# How a Nanobody Meets a Clostridia mRNA Interferase: Asking One Swap at a Time

The surface in question is a patch of neighboring strands on an mRNA interferase from Clostridia, edged by loops and the end of a helix. It mixes tyrosine rings and greasy side chains with several charged groups, so a binder must satisfy both kinds of chemistry. The binder is a nanobody, a single antibody domain that reaches its target mainly through three loops, CDR1 to CDR3.

Every structure and every binding outcome here is computed; none has been measured in a laboratory.

Target sequence: MYKKRPYKVRQGEIYYVDFPESRGSVQKGIRPVIIIQNNRLNRNSTTFVCALITSQIKRLDLHEHVLLPEMKGLPKRSMVMAEQQATVALEQLIDYRGRVDWEIFKKINSAVRICEKTKKEQY

Starting nanobody: DVQLVESGGGLVQAGGSLGLSCAASGTLSKYYTMGWYRQAPGKQREMVATSISDDRLFYADSAKGRFTISRDNAKNTVYLQMNSLKPEDTAVYYCNYIEINDEEVKRKYWGQGTQVTVSS

Here is the predicted structure of the unmutated complex.
């Protein structure tokens, strides 16, 4: 009888994450996130860059917000907030809820890049 | 409410093995995570291994290759097989239960802990 191997976190996976309360923290409690860190980094890390997911659908006019398709793992209609990023540790990943397909991830990737873009005249 | 019963701790010589078990009972969620944490004297509690939904297993670096977590969902029981034990593994080992019930609601429970002592 063989045992299951340790799982490696992959880009585009959705997890519930336990965010500890801390002074000045805007992230508290258990929240769903999507892993945006690439798989080369995921192989070699115990920490993961992610973007928050919310069922409070607001400001879909913003390009950094990406509406998710209906998913079994998320009971309410949800959106990714690419401007709301965090780095989480492996022990904070407490429940797996699915992985977006490539077409949806491309939109999320574009939203993350929008959060980083600037022009010299705006700098 | 959820109750956790840990067992399997004790005294073992370095290089030896121990198996821990933790059974959850009471009003259990459909979806929950169980895992093992440990706390040595004067140190913070740290994750050892967790078993989350869809059979995803995560290990702390200190446990990889030596410890194996497994889960029997029919019995709501999680196990930790610890091999090649070192004196540094001496700690109180705690079972943890976390449930997510719809849309970010959570409950957390801890077991009473079981002592593992590894002598040189």
């Amino acid at each position: 009888m063989y045992k299951k191997r340790p799982y490696k976190v992959r880009q585009g996976e959705i997890y519930y994450v336990d965010f500890p309360e801390s002074r000045g923290s805007v992230q508290k409690g258990i929240r769903p996130v999507i892993i945006i860190q690439n798989n080369r980094l995921n192989r070699n890390s115990t920490t993961f860059v992610c973007a928050l997911i919310t069922s409070q659908i607001k400001r879909l006019d913003l390009h950094e917000h990406v509406l998710l398709p209906e998913m079994k793992g998320l009971p309410k209609r949800s959106m990714v907030m690419a401007e709301q990023q965090a780095t989480v540790a492996l022990e904070q990943l407490i429940d797996y809820r699915g992985r977006v397909d490539w077409e949806i991830f491309k939109k999320i990737n574009s939203a993350v890049r929008i959060c980083e873009k600037t022009k010299k005249e705006q700098y | 409410d959820v109750q956790l019963v840990e067992s399997g701790g004790g005294l073992v010589q370095a290089g030896g093995s121990l198996g821990l078990s933790c059974a959850a009972s009471g009003t259990l969620s459909k979806y929950y995570t169980m895992g093992w944490y440990r706390q040595a004297p004067g140190k913070q509690r740290e994750m050892v291994a967790t078993s989350i939904s869809d059979d995803r297993l995560f290990y702390a670096d200190s446990a990889k290759g030596r410890f194996t977590i497994s889960r029997d969902n029919a019995k709501n029981t999680v196990y930790l097989q610890m091999n090649s034990l070192k004196p540094e593994d001496t700690a109180v080992y705690y079972c943890n239960y976390i449930e997510i019930n719809d849309e970010e609601v959570k409950r957390k429970y801890w077991g009473q802990g079981t002592q593992v002592t590894v002598s040189s």

Residues are numbered sequentially along each chain as shown, not by an antibody scheme.

On the target, the strands supply Glu13, Tyr15, Tyr16, Asp18, Ile30, Ile94, Asp95, Tyr96 and Arg97. The helix adds Leu90 and Glu91, and the loops add Tyr7, Lys8, Ser55, Pro75, Lys76 and Leu93. In the starting model, the binder's CDR2 lies over Tyr7, Tyr15, Leu90 and Asp95, while its CDR3 covers Tyr16, Ile30, Ile94 and Asp18. This design is the first incumbent, and each variant is compared with whichever incumbent stands at the time.

## Lys108→Arg

Lys108, in the binder's CDR3, forms a salt bridge with the target's Asp18. What happens if another positively charged side chain takes its place?

Computed binding stays about level, and the incumbent is kept. Arg108 makes the same salt bridge with Asp18. The likely reason is that the positive charge, which both residues carry, is what matters most here.

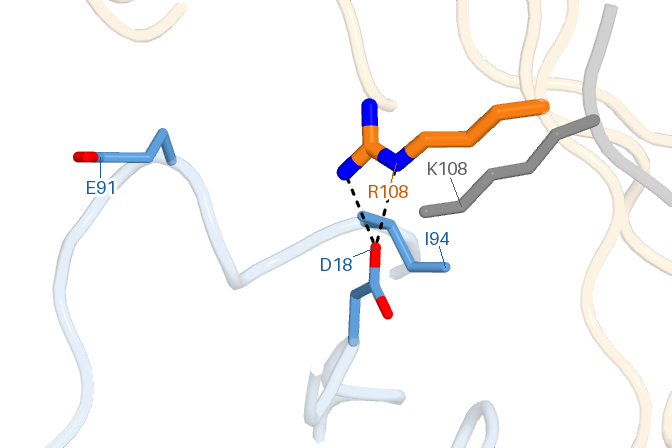
Close-up of Lys108→Arg, with the old side chain in gray, the new one in orange and the target's Asp18, Glu91 and Ile94 in blue. Dashes in these pictures mark polar contacts in a single prediction; the description keeps to bonds found in a majority of the models.

## Leu57→Arg

Leu57 sits in CDR2. Its side chain rests against the target's Lys4, and its backbone hydrogen-bonds with the backbone of Tyr7. Does it matter if a long, positive side chain replaces the greasy one?

Hardly at all: computed binding is about the same, and the incumbent remains. Arg57 now places like charge near Lys4, but the backbone bond to Tyr7 survives. That bond does not depend on the side chain, which may be why the swap costs so little.

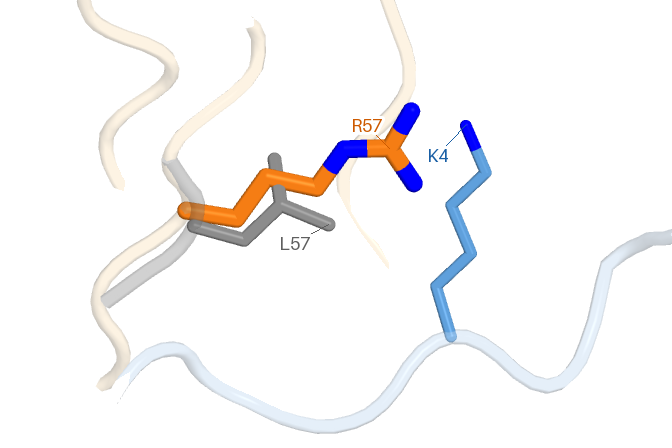
Close-up of Leu57→Arg near the target's Lys4.

## Ser53→Thr + Phe58→Trp + Glu103→Asn

Three swaps arrive together. Ser53 in CDR2 hydrogen-bonds to the target's Asp95. Phe58, also in CDR2, is buried among Tyr7, Val9, Tyr15, Leu90 and Leu93. Glu103 in CDR3 only grazes Tyr16 and Lys76. Can the site take a slightly larger residue at 53, a larger ring at 58 and a neutral side chain at 103?

Computed binding goes down sharply, so the incumbent stays. The model finds no trustworthy placement for this variant, which leaves no new contacts to read. Nor can the blame be assigned to any one of the three swaps.

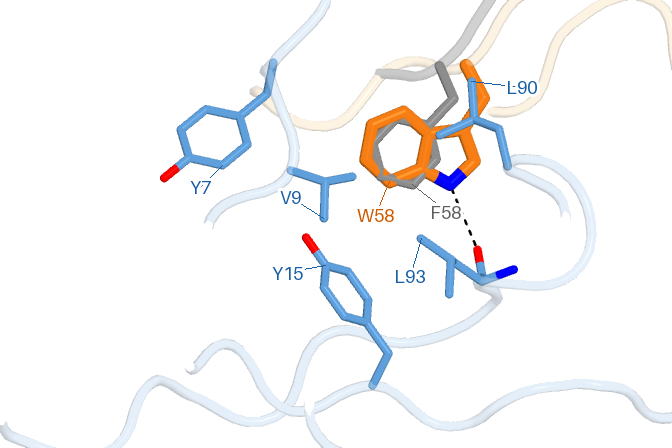
Close-up of Phe58→Trp, with the target's Tyr7, Val9, Tyr15, Leu90 and Leu93.

## Phe58→Ile

Now position 58 changes alone. Phe58 still touches Tyr7, Val9, Tyr15, Leu90 and Leu93 on the target. Would a smaller, branched side chain, just as greasy but without a ring, do the same job?

Down goes computed binding, by a large margin, and the incumbent holds its place. The predicted pose is too uncertain to show what Ile58 touches. In this design, the bulk of the ring may be helping to hold CDR2 in place.

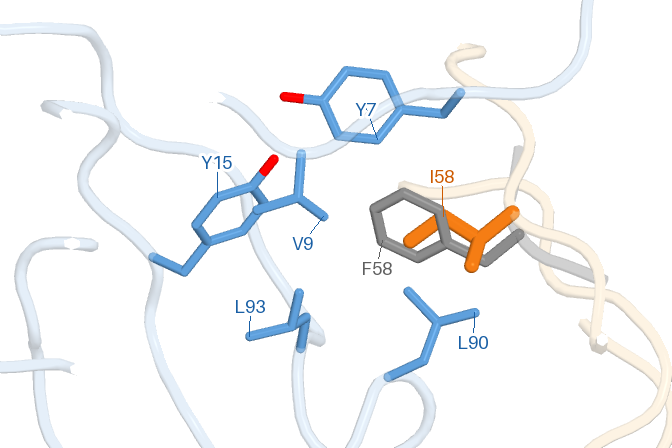
Close-up of Phe58→Ile, with the target's Tyr7, Val9, Tyr15, Leu90 and Leu93.

## Asp54→Leu + Asp55→Arg + Phe58→Leu

All three positions are in CDR2. Asp54 has no steady contact with the target, Asp55 forms a salt bridge with Lys4, and Phe58 fills its greasy niche between Tyr7 and Leu90. What if the two acids become leucine and arginine while the ring gives way to leucine?

The answer is another steep drop in computed binding, and the incumbent is unchanged. No reliable pose emerges, so the contacts explain nothing directly. Arg55 would bring positive charge toward Lys4, a plausible handicap, but the swaps cannot be separated here.

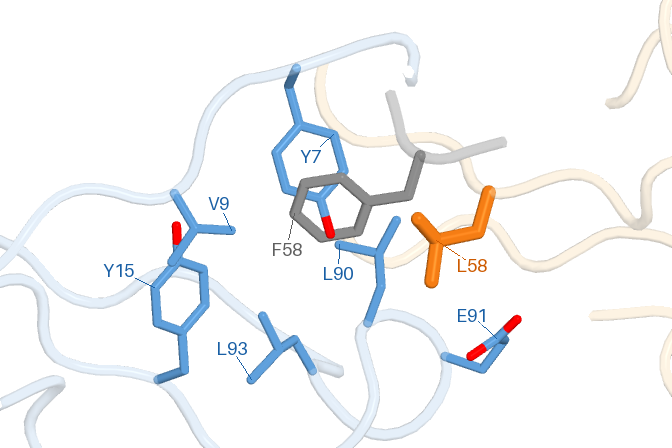
Close-up of Phe58→Leu from the three-swap variant, with the target's Tyr7, Val9, Tyr15, Leu90, Glu91 and Leu93.

## Phe58→Leu

Take the two acid swaps away and keep only leucine at 58, where Phe58 meets Tyr7, Val9, Tyr15, Leu90 and Leu93. Is this one change tolerable by itself?

It is not, by this prediction: computed binding goes down sharply again, and the incumbent stays. Once more the modelled placement cannot be trusted. Leucine at 58 is therefore enough to bring about a large drop, though the acid swaps are not cleared. Like isoleucine, leucine is smaller than phenylalanine and has no ring, which fits the idea that this design relies on that bulk.

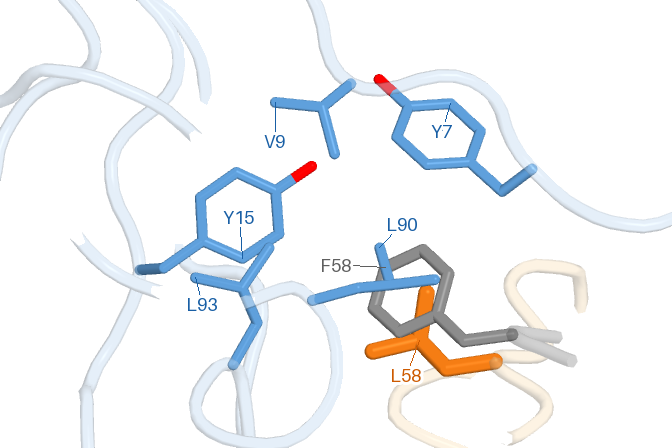
Close-up of Phe58→Leu as a single swap, with the target's Tyr7, Val9, Tyr15, Leu90 and Leu93.

## Ile52→Met + Ile100→Phe + Lys108→Arg

Ile52 in CDR2 touches the target's Tyr15, Ile94 and Asp95. Ile100 in CDR3 lies against Tyr16 and Ile94, and Lys108 pairs with Asp18. What do a longer, flexible side chain, an aromatic ring and an arginine do together?

Computed binding goes up, and this variant becomes the new incumbent. Met52 adds contacts with Leu93 and Tyr96, and Phe100 adds one with Asp95, while Arg108 keeps the salt bridge. Elsewhere, Thr33 gains a hydrogen bond to Asp95, as does the backbone of Ser53. Greater nonpolar reach at 52 and 100 is the likely source of the gain, since arginine at 108 made little difference alone. The shares of Met52 and Phe100 remain unresolved.

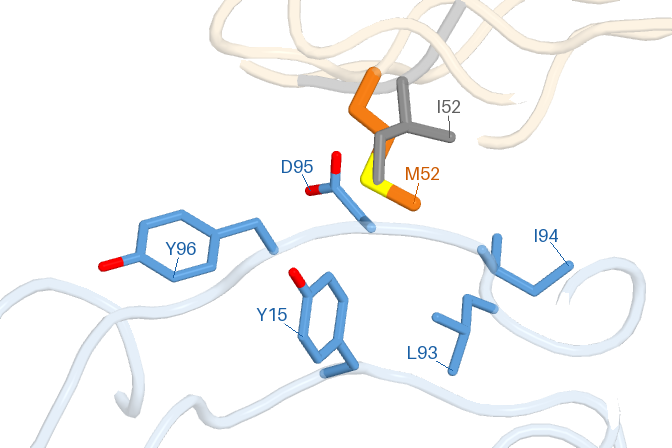
Close-up of Ile52→Met, with the target's Tyr15, Leu93, Ile94, Asp95 and Tyr96.

## Arg108→Tyr

The incumbent's Arg108 forms a salt bridge with the target's Asp18. Could tyrosine, which is polar at its tip but uncharged, serve as well?

Computed binding goes down, and Arg108 is retained. Tyr108 does reach Asp18, but with a hydrogen bond in place of the salt bridge. Farther off, Thr33 loses its hydrogen bond to Asp95. The probable cause is that a neutral side chain cannot balance the charge on Asp18.

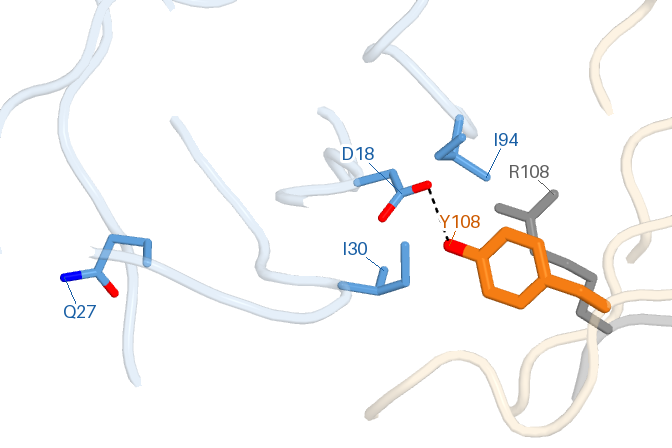
Close-up of Arg108→Tyr, with the target's Asp18, Gln27, Ile30 and Ile94.

## Ser53→Thr + Asp54→Ser + Glu104→Arg

In the incumbent, Ser53 hydrogen-bonds to the target's Asp95 through both side chain and backbone. Asp54 rests on Tyr96, and Glu104 in CDR3 lightly touches Tyr16, Pro32 and Ser55. How do a small enlargement, a lost charge and a reversed charge play out together?

Computed binding falls, and the incumbent carries on. Thr53 has no steady contact, Ser54 scarcely meets Tyr96, and Arg104 just brushes Ser55. Some contacts appear elsewhere, including a salt bridge from Lys106 to Asp18, yet they do not rescue the variant. Losing the hydrogen bonds to Asp95 may be part of the cost, but no single swap can be held responsible.

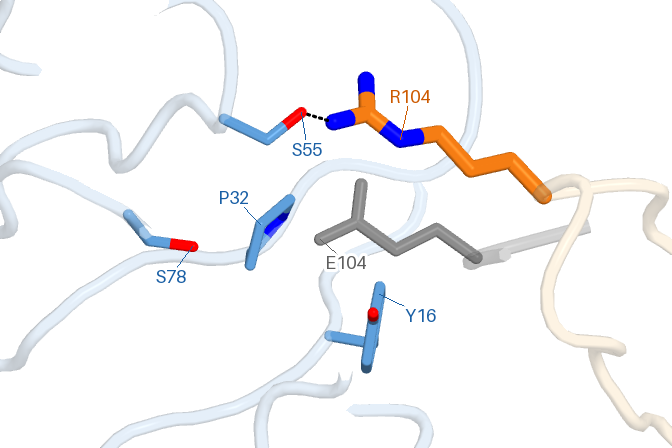
Close-up of Glu104→Arg, with the target's Tyr16, Pro32, Ser55 and Ser78.

## Thr33→Trp + Thr50→Trp + Met52→Phe

Thr33 in CDR1 hydrogen-bonds to the backbone of the target's Ile94 and to Asp95. Thr50 has no steady target contact, and Met52 spans Tyr15, Leu93, Ile94, Asp95 and Tyr96. Is there room for three aromatic side chains?

Computed binding goes down by a wide margin, leaving the incumbent in place. The variant has no dependable pose, so its contacts are unknown. Two tryptophans in place of two small threonines add a great deal of bulk, and crowding is a reasonable suspicion.

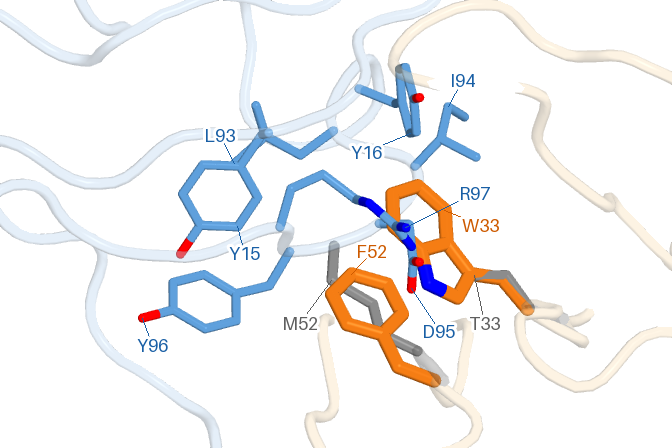
Close-up of Thr33→Trp and Met52→Phe, with the variant laid onto the earlier design's pose beside the target's Tyr15, Tyr16, Leu93, Ile94, Asp95, Tyr96 and Arg97.

## Thr33→Ile + Arg56→Phe + Glu103→Asp

Thr33 again offers its hydrogen bonds to Ile94's backbone and Asp95. Arg56 in CDR2 forms a salt bridge with the target's Glu13 and also meets Tyr7 and Tyr96. Glu103 now pairs with Lys76. Can greasy residues stand in at 33 and 56 while the acid at 103 becomes shorter?

They seem unable to: computed binding drops sharply, and the incumbent survives. Again the prediction offers no firm placement. Neither isoleucine nor phenylalanine has a side chain that can hydrogen-bond or carry charge, so lost polar partners are a likely cause, though the swaps were tried only as a group.

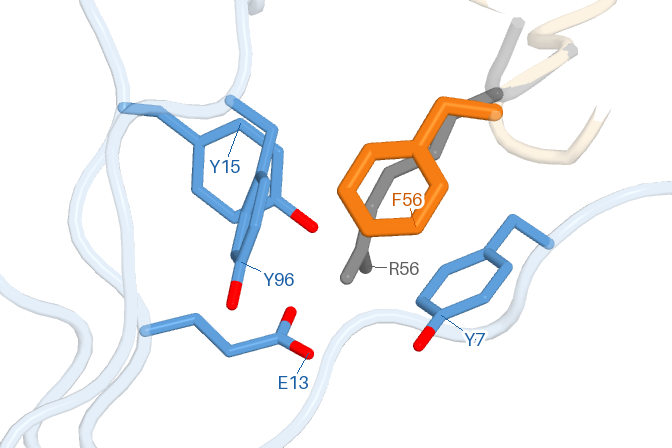
Close-up of Arg56→Phe, with the variant laid onto the earlier design's pose beside the target's Tyr7, Glu13, Tyr15 and Tyr96.

## Asp55→Phe + Arg56→Lys + Ile98→Arg

Asp55 pairs with the target's Lys4, Arg56 with Glu13, and Ile98 in CDR3 lies against Ile94. What follows when the acid becomes a ring, the arginine a lysine and the isoleucine a charged residue?

A large fall in computed binding follows, and the incumbent is kept. No pose is clear enough to interpret. Arg98 would set a charge against greasy Ile94, a poor match on simple chemistry, but its share of the loss is unknown.

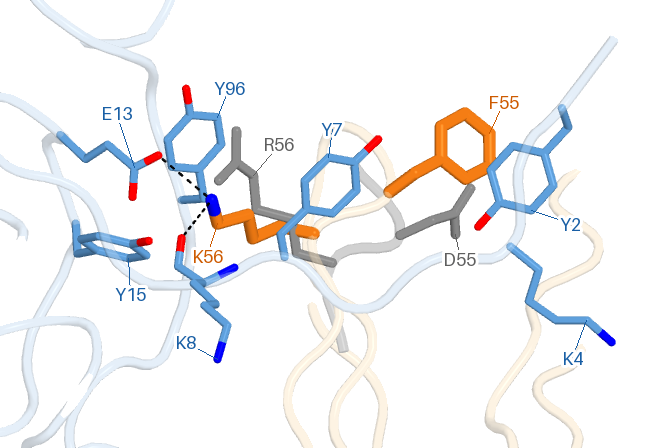
Close-up of Asp55→Phe and Arg56→Lys, with the target's Tyr2, Lys4, Tyr7, Lys8, Glu13, Tyr15 and Tyr96.

## Phe58→Ile, with Met52, Phe100 and Arg108 in place

Phe58 still contacts Tyr7, Val9, Tyr15, Leu90 and Leu93, but its neighborhood has changed since isoleucine was first tried. Does the same swap give the same answer?

This time computed binding goes up, and the variant becomes the incumbent. Oddly, Ile58 keeps only the contact with Leu90, and the backbone bond between Leu57 and Tyr7 disappears. The contacts do not explain the gain. What the pair of results does show is that the effect of residue 58 depends on the rest of the design.

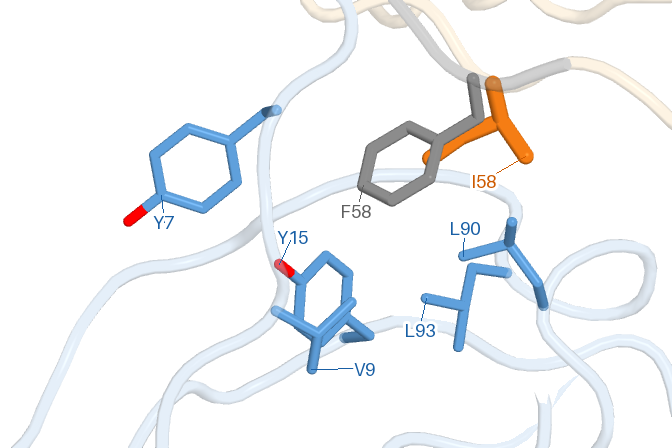
Close-up of Phe58→Ile in the later design, with the target's Tyr7, Val9, Tyr15, Leu90 and Leu93.

## Ser53→Arg + Phe100→Gly + Asp102→Asn

Ser53 holds Asp95 with its two kinds of hydrogen bond, Phe100 covers Tyr16, Ile94 and Asp95, and Asp102 in CDR3 skims Pro75 and Lys76. Might a salt bridge at 53 make up for removing the ring at 100 and the charge at 102?

Computed binding goes down steeply, and the incumbent stands. Arg53 does form a salt bridge with Asp95, but it also sits near the like charge of Arg97. Gly100 has little more than a glancing contact with Arg97, and the whole pose shifts. Losing Phe100's nonpolar surface is a likely contributor, although the three swaps are not separated.

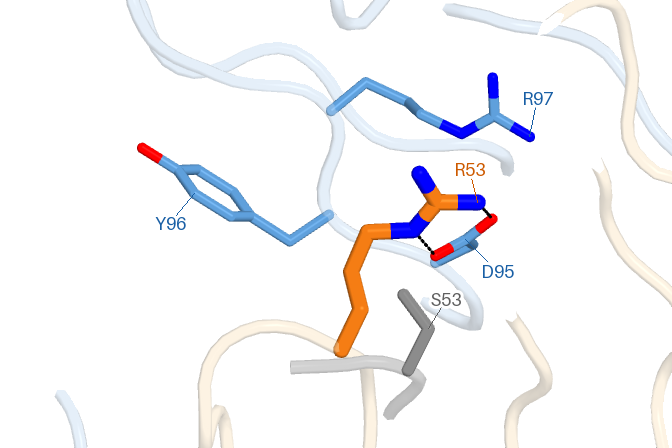
Close-up of Ser53→Arg, with the target's Asp95, Tyr96 and Arg97.

## Lys106→Pro

Lys106 in CDR3 paired with Asp18 in the starting design, but in the incumbent it lies against the target's Tyr16 and Ile30. What if a compact, uncharged proline goes there?

Up goes computed binding, and Pro106 joins the incumbent. It touches the same two residues, and Phe100 gains a contact with Arg97. Proline probably suits this spot because it offers nonpolar surface to Tyr16 and Ile30 without lysine's charge.

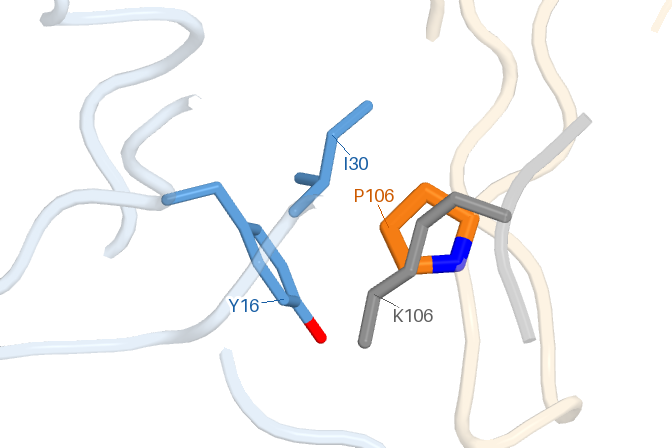
Close-up of Lys106→Pro, with the target's Tyr16 and Ile30.

## Ser29→Ala + Ile98→Val + Glu103→Asp

Ser29 in CDR1 has no steady target contact. Ile98 lies against Ile30 and Ile94, and Glu103 merely skims Pro75. Do three modest trims add up to anything?

Computed binding is essentially unchanged, and the incumbent stays. Val98 keeps both isoleucine contacts, while Asp103 lightly touches Tyr16 and Lys76. Valine is nearly as greasy as isoleucine, which may be why position 98 accepts it.

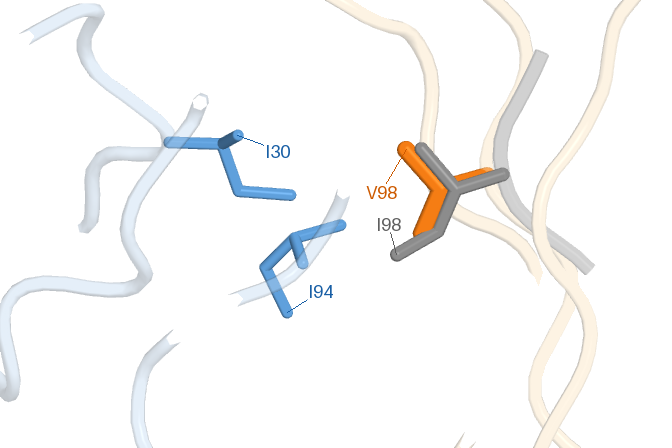
Close-up of Ile98→Val, with the target's Ile30 and Ile94.

## Ser53→Ala + Ile98→Thr + Pro106→Ser

Ser53 bonds to Asp95, Ile98 covers Ile30 and Ile94, and Pro106 lies on Tyr16 and Ile30. What happens when the first loses its hydroxyl and the other two become small and polar?

Computed binding falls a long way, and the incumbent remains. Ala53 just grazes Asp95, Thr98 loses Ile30, and Ser106 loses Tyr16 and most of its hold on Ile30. Weaker nonpolar cover over Ile30 is a plausible reason, shared in unknown proportion with the lost bonds at 53.

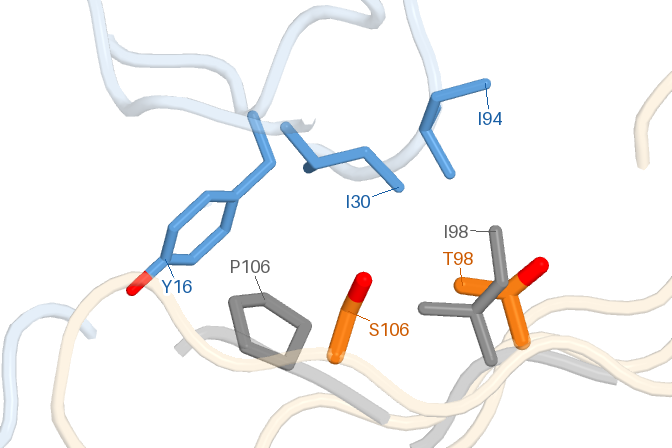
Close-up of Ile98→Thr and Pro106→Ser, with the target's Tyr16, Ile30 and Ile94.

## Glu103→Asp

Glu103 has only a faint contact with Pro75. Does shortening this acid matter when nothing else changes?

Computed binding holds steady, and the incumbent keeps Glu103. Asp103 makes no steady contact with the target. With so little contact to begin with, there is probably little to lose.

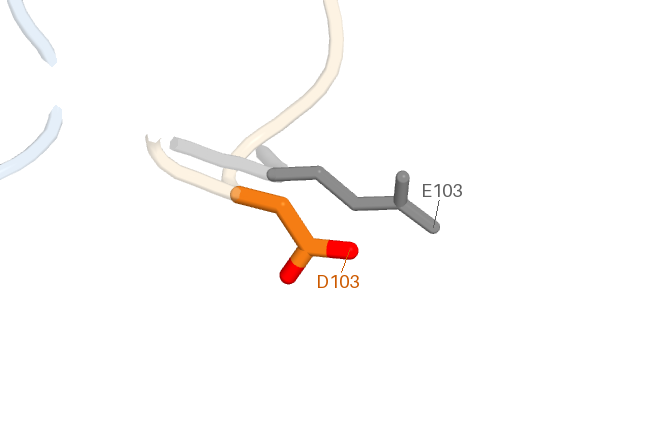
Close-up of Glu103→Asp, with no target residue close enough to be drawn.

## The design that stands at the end

The best design carries Ile52→Met + Phe58→Ile + Ile100→Phe + Lys106→Pro + Lys108→Arg. Its computed binding is up by a large margin on the starting nanobody, and its interface is predicted with confidence.

Final nanobody: DVQLVESGGGLVQAGGSLGLSCAASGTLSKYYTMGWYRQAPGKQREMVATSMSDDRLIYADSAKGRFTISRDNAKNTVYLQMNSLKPEDTAVYYCNYIEFNDEEVPRRYWGQGTQVTVSS

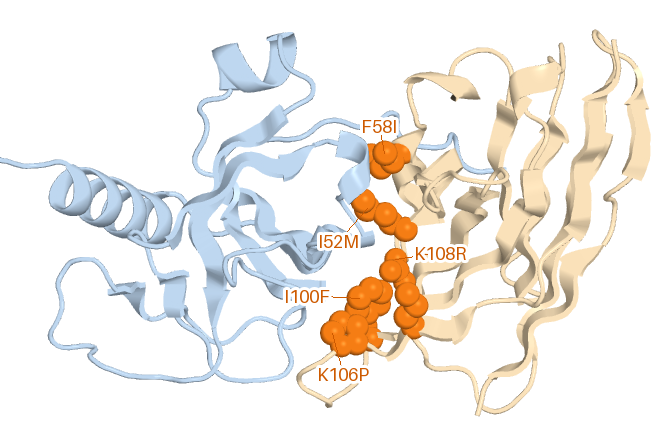
The whole final complex, with the target in pale blue, the binder in pale orange and the side chains that differ from the start as orange spheres.

## What this target wants from a binder

The predictions favor a greasy center with polar anchors around it. Binder positions 52 and 100 face Tyr15, Tyr16, Leu93 and Ile94, and they favor nonpolar side chains with reach, such as methionine and phenylalanine. Those two were tested together, so their separate worth is open. Position 98 wants a branched, greasy residue against Ile30 and Ile94: isoleucine or valine serves, while threonine and arginine appear only in variants that fall. Position 106 favors proline over lysine beside Tyr16 and Ile30.

Among the anchors, position 108 needs a positive charge for Asp18. Lysine and arginine are about equal in the starting design, and tyrosine is weaker than arginine in the later one. Thr33 and Ser53 are best left alone. Both hydrogen-bond to Asp95, and every variant that changes either one goes down, though always with other swaps present. Arg56 deserves the same caution for the same reason.

Position 58 calls for a greasy side chain chosen in context: phenylalanine in the starting design, isoleucine once 52, 100 and 108 have changed. Position 103, at the edge, accepts either acid in the later design.

What the predictions advise against is bulk at 33, charge or polarity facing Ile30 and Ile94, and the loss of the positive charge opposite Asp18. They also suggest retesting a failed swap after its surroundings change.